# Single replacements in a minibinder against a Pseudomonas DUF2218 protein

The target was a DUF2218 domain-containing protein from Pseudomonas.

Target sequence: MQPSRYDAARSRIQAALAPLECHFTNRDSRGTFAFKAIDPQGVIHFESGRIRTAIYCNPTSLHHLLVAARKKLLAQNIELESWDERLTLEMIGQWEKAAKRTRR

Starting binder sequence: SLSPEMREFVRKWQRRLNESPEKFSSFQARYLYRMLAEESGIPAVDEGMSRAEAVREARRLFAALLA

All structures and binding outcomes described here were computed, and none was measured.

## 1. L32Y

The first round put tyrosine in place of Leu32, which lay in the binder's second helix against target Met91. Computed binding held steady, and the starting design was retained. Tyr32 also rested on Met91, apparently preserving that contact without adding to it.

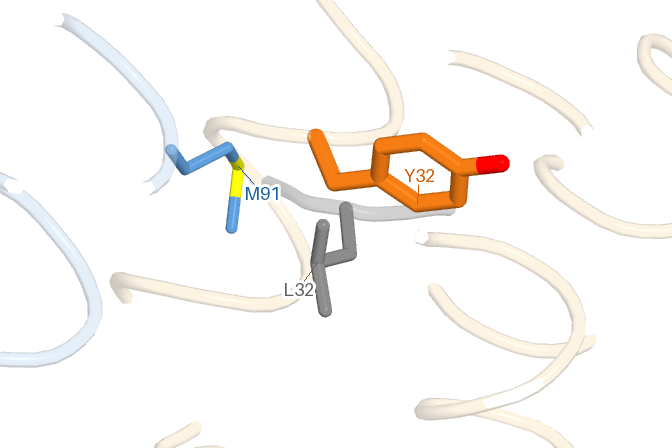
L32Y beside target Met91, with the old side chain in gray, the new one in orange and the target in blue. Only one of the repeated predictions is pictured each time, with dashes for its possible hydrogen bonds; the text counts only contacts that most of the models share.

## 2. W13K

Trp13, in the binder's first helix, covered target Leu87, Glu90 and Met91 and hydrogen-bonded to Gln94. With lysine in its place, computed binding went down sharply. The complex could not be modelled reliably, but a flexible, charged chain was probably a poor substitute for a broad ring on this partly hydrophobic patch.

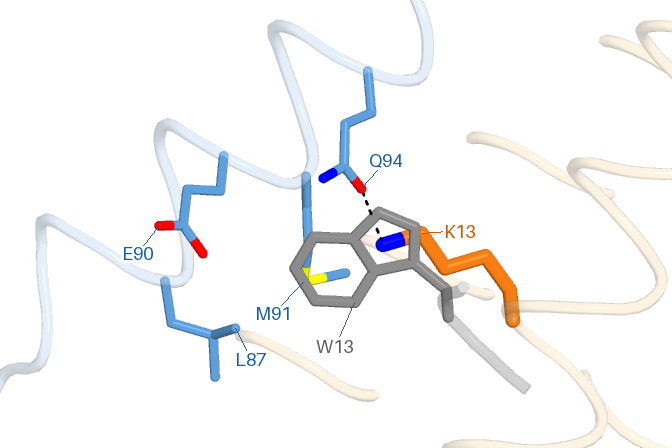
W13K with target Leu87, Glu90, Met91 and Gln94.

## 3. S25N

Asparagine replaced Ser25, a binder loop residue with no lasting target contact. Computed binding went up markedly, and the replacement was carried forward. Asn25 hydrogen-bonded to the target backbone at Ala15 and Ser82 and lay against Glu81. Nearby, the backbone of binder Ser26 bonded to target Glu81 and binder Arg30 formed a salt bridge with target Glu21, although binder Gln28 left target Leu87. The longer amide probably anchored the loop by reaching groups that serine could not.

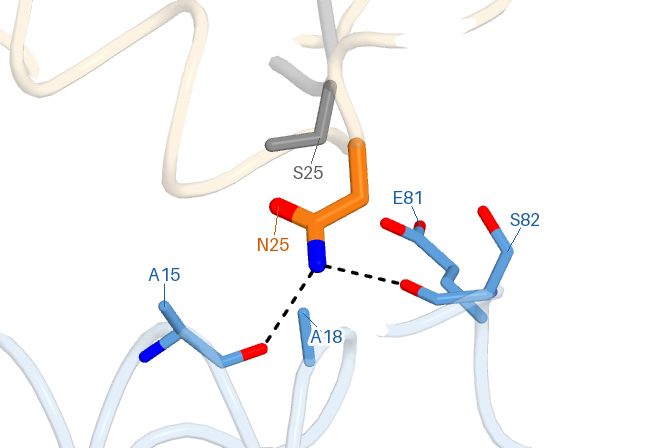
S25N with target Ala15, Ala18, Glu81 and Ser82.

## 4. M6Y

Binder Met6, which touched target Trp95, Ala98 and Ala99 from the first helix, became tyrosine. Relative to the best design so far, computed binding scarcely moved, and methionine stayed. Tyr6 met target Ala98 and Arg103, and binder Ser3 gained a backbone hydrogen bond to Arg103, but binder Lys12 lost its salt bridge to target Glu90. Gains and losses may have cancelled.

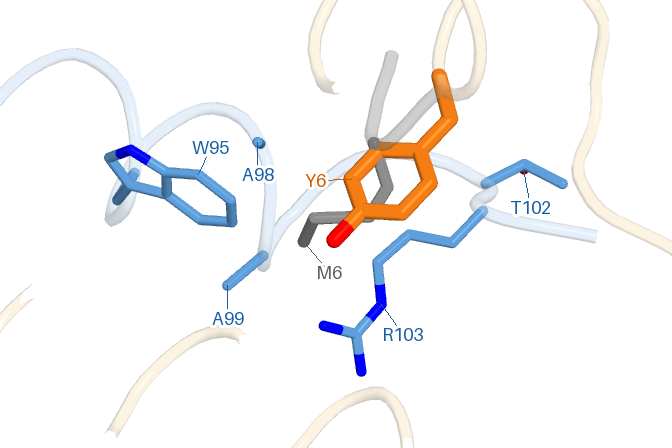
M6Y with target Trp95, Ala98, Ala99 and Arg103.

## 5. L32F

Binder Leu32, now only grazing target Met91, was exchanged for phenylalanine. Computed binding went down steeply. Phe32 made no persistent target contact, and binder Gln28 lost its hydrogen bond to the backbone of target Asp84. Bulk alone was an unconvincing explanation, since tyrosine had been tolerated, albeit before S25N. The contacts left the difference between the two rings unresolved.

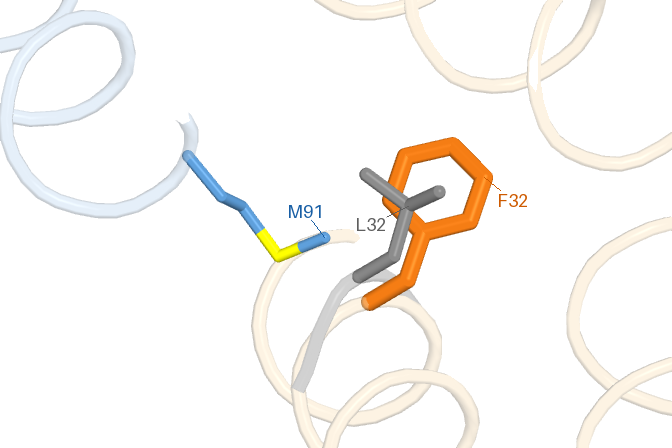
L32F with target Met91.

## 6. K12Y

In the first helix, binder Lys12 formed a salt bridge with target Glu90 and both touched and hydrogen-bonded to Gln94. Tyrosine here sent computed binding far down. Tyr12 made only a hydrogen bond to Glu90, and the bridge from binder Arg30 to target Glu21 also disappeared. A neutral hydroxyl probably could not stand in for a positive charge beside the glutamate.

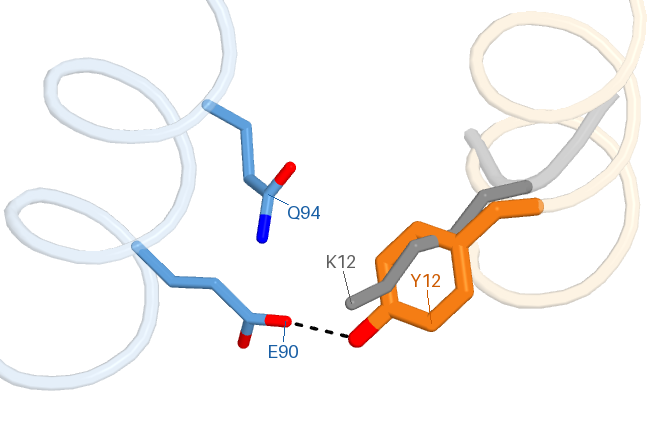
K12Y with target Glu90 and Gln94.

## 7. N25T

Threonine replaced binder Asn25, the loop's link to the target backbone at Ala15 and Ser82. Computed binding went down by a large margin. Thr25 made neither hydrogen bond and merely brushed target Glu81 and Ser82. Like serine, it presumably carried its polar group too close to the main chain to span the gap.

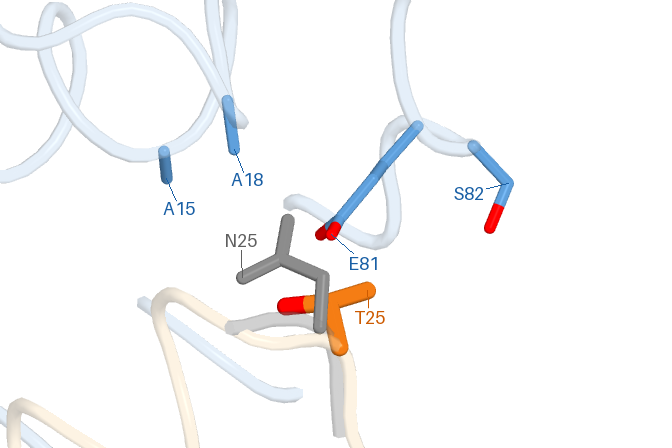
N25T with target Ala15, Ala18, Glu81 and Ser82.

## 8. F24M

The neighboring binder residue, Phe24, rested on target Leu87 and Met91. When it became methionine, computed binding went down. Met24 kept both partners, but binder Lys12 lost its hydrogen bond to target Gln94, and binder Glu47 approached the like-charged target Glu21. A flexible chain may have seated the loop less firmly than a rigid ring.

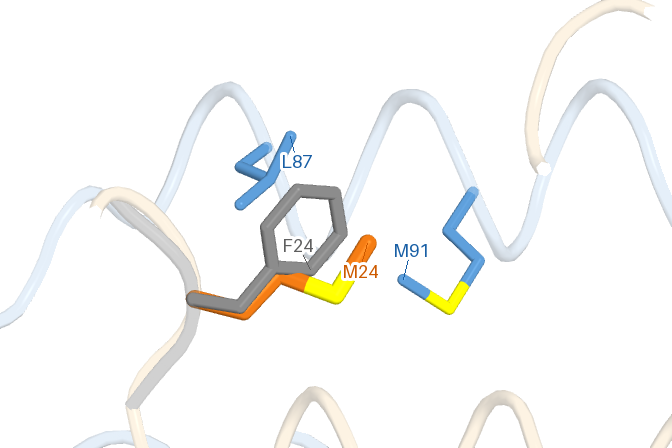
F24M with target Leu87 and Met91.

## 9. N25G

Glycine at binder position 25 removed the amide that bonded to target Ala15 and Ser82. Computed binding went down greatly. Gly25 only skimmed target Glu81, binder Phe24 came away from target Leu87 and Met91, and binder Gln28 lost its bond to target Asp84. The missing anchor and added flexibility probably loosened the surrounding segment.

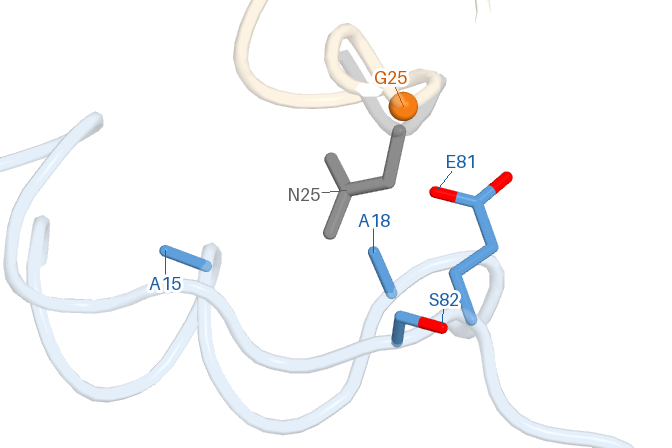
N25G with target Ala15, Ala18, Glu81 and Ser82.

## 10. Q28L

Gln28, in the binder's second helix, hydrogen-bonded to target Thr88 and the Asp84 backbone and touched Met91. Leucine left computed binding essentially unchanged and was not adopted. Leu28 nestled against target Leu87, Thr88 and Met91, suggesting that hydrophobic contact made up for the lost hydrogen bonds.

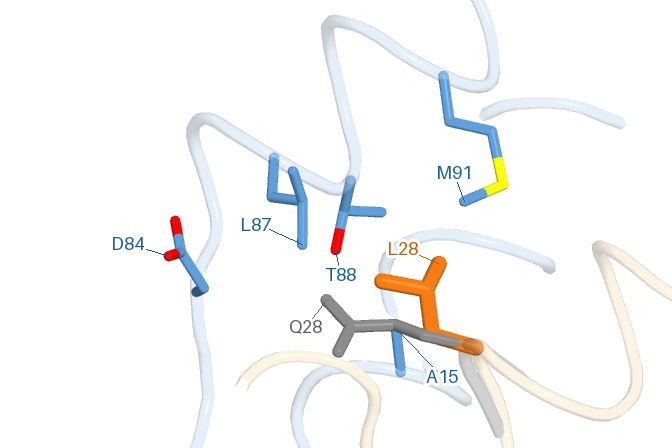
Q28L with target Asp84, Leu87, Thr88 and Met91.

## 11. E39R

Arginine reversed the charge of binder Glu39, a second-helix residue in faint contact with target Trp95. Computed binding stayed level, so glutamate remained. Arg39 only brushed target Trp95 and Thr102, and the position was probably too peripheral for its charge to matter much.

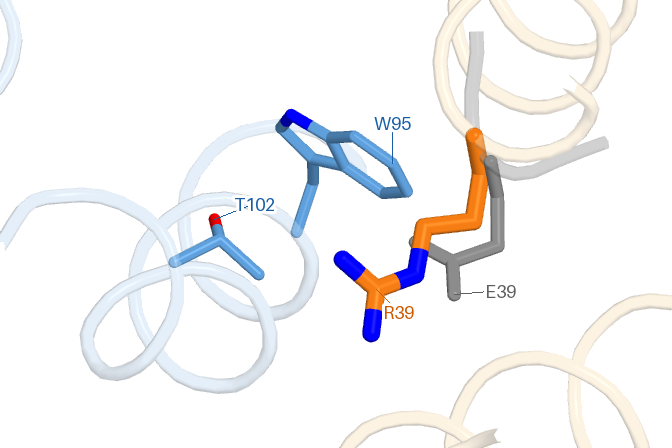
E39R with target Trp95 and Thr102.

## 12. F27W

Binder Phe27, early in the second helix, lay against target Ser11, Gln14 and Ala15. Enlarging it to tryptophan brought computed binding down. Trp27 touched the same residues, so the contacts did not explain the loss, although the larger ring may have fitted this helical surface less well.

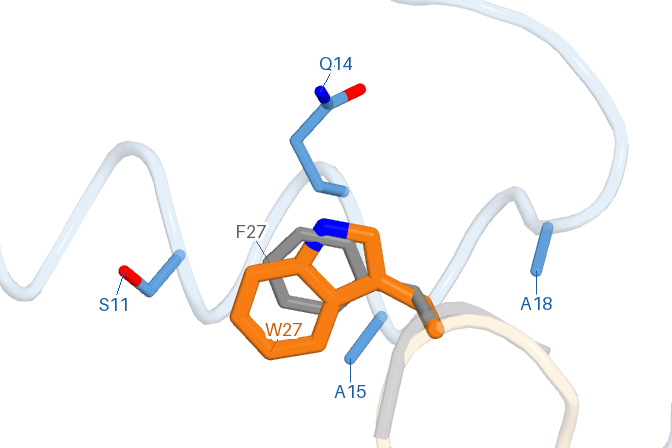
F27W with target Ser11, Gln14, Ala15 and Ala18.

## 13. Y31L

One helical turn further on, leucine replaced binder Tyr31, which contacted target Met91 and Ile92. Computed binding went up, making S25N/Y31L the best design so far. Leu31 kept both partners and added target Ser11, while binder Met35 reached target Met91 and Ile92 and binder Glu38 reached target Trp95. The smaller side chain probably let the helix settle more closely onto this hydrophobic surface.

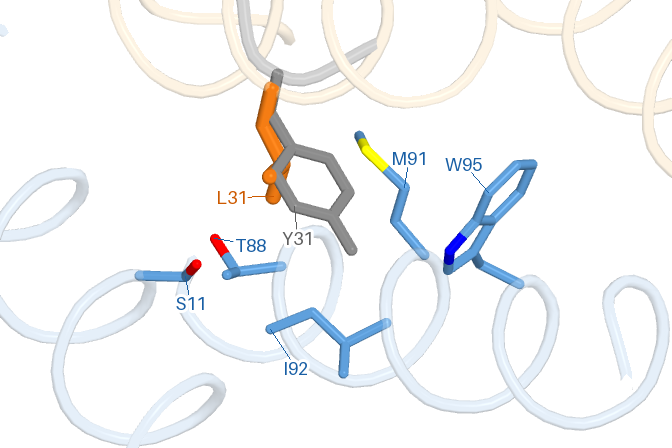
Y31L with target Ser11, Met91, Ile92 and Trp95.

## 14. F24Y

Tyrosine added a hydroxyl to binder Phe24, the loop residue lying on target Leu87 and Met91. No appreciable change in computed binding followed, and phenylalanine was kept. Tyr24 retained both contacts. Together with the methionine result, this suggested that the aromatic ring was the useful feature.

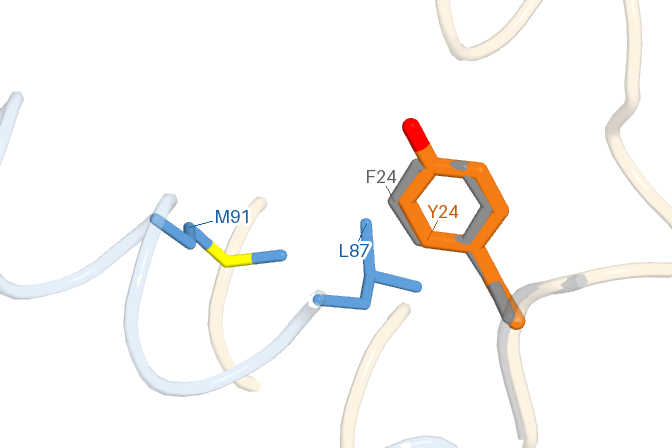
F24Y with target Leu87 and Met91.

## 15. Q28S

Binder Gln28, still hydrogen-bonded to target Asp84 and Thr88, was shortened to serine. Computed binding went down. Ser28 made only glancing contact with target Leu87, Thr88 and Met91, and binder Arg30 lost its bridge to target Glu21. Serine apparently offered neither the reach of glutamine nor the compensating surface of leucine.

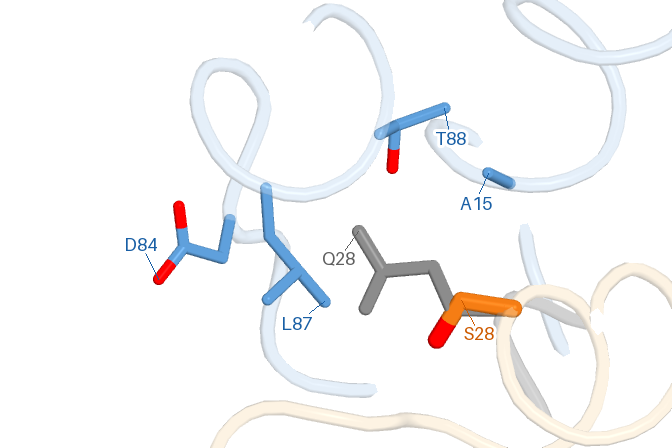
Q28S with target Ala15, Asp84, Leu87 and Thr88.

## 16. E39A

Binder Glu39, by now resting against target Trp95, was trimmed to alanine. Computed binding was about the same, and the replacement was set aside. Ala39 still touched Trp95, implying that this contact needed neither length nor charge.

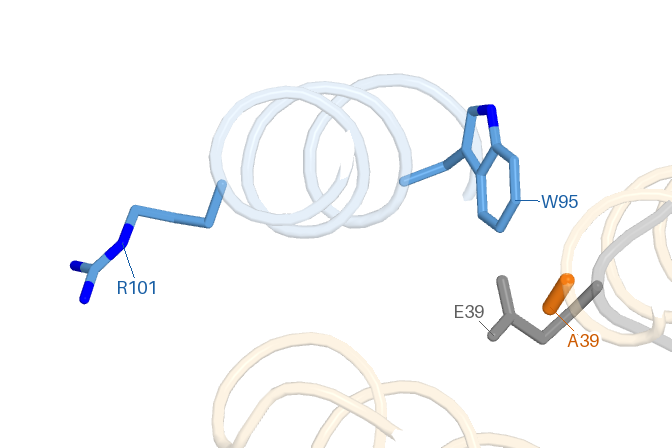
E39A with target Trp95 and Arg101.

## 17. S40A

Alanine replaced binder Ser40, a second-helix residue without a stable target partner. The round left computed binding flat, and serine was retained. Ala40 found no partner either, which probably explained why the hydroxyl was dispensable.

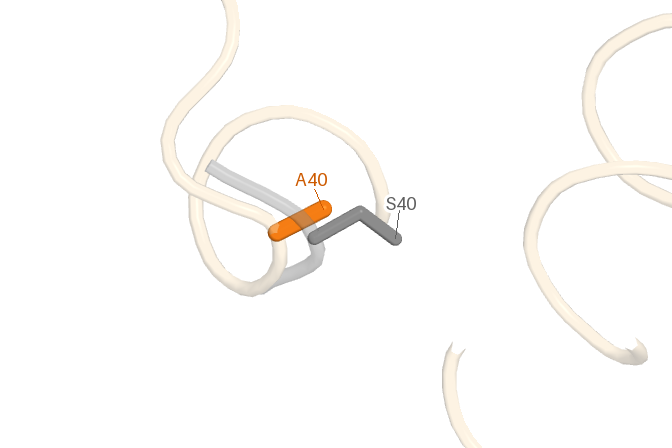
S40A, with no target residue near enough to be drawn.

## The resulting design and the target's preferences

The best design overall was S25N/Y31L, whose computed binding was far above that of the start.

Final binder sequence: SLSPEMREFVRKWQRRLNESPEKFNSFQARLLYRMLAEESGIPAVDEGMSRAEAVREARRLFAALLA

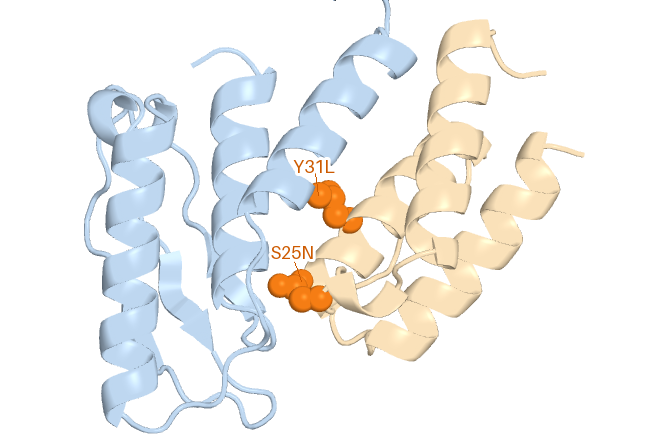
The final complex, with the target in pale blue, the binder in pale orange and the S25N/Y31L side chains as orange spheres.

The predictions favored hydrophobic cover for the target helix bearing Leu87, Met91, Ile92 and Trp95. On the binder, this meant tryptophan at 13, phenylalanine or tyrosine at 24, and leucine rather than tyrosine at 31, supported by Met6, Phe9 and Met35. Binder Phe27 covered the target helix around Ala15.

Among the polar contacts, the predictions favored asparagine at binder position 25 to reach the target backbone, and lysine at 12 near target Glu90 and Gln94. In the final model, Lys12 bonded to Gln94 while binder Arg16 supplied the salt bridge to Glu90. Position 28 accepted either glutamine's hydrogen bonds or leucine's packing, and positions 39 and 40 were indifferent to the replacements tried.

Predicted binding suffered most from lysine at 13, tyrosine at 12, phenylalanine at 32, and serine, threonine or glycine at 25. Methionine at 24, tryptophan at 27 and serine at 28 carried smaller computed penalties but were also best avoided.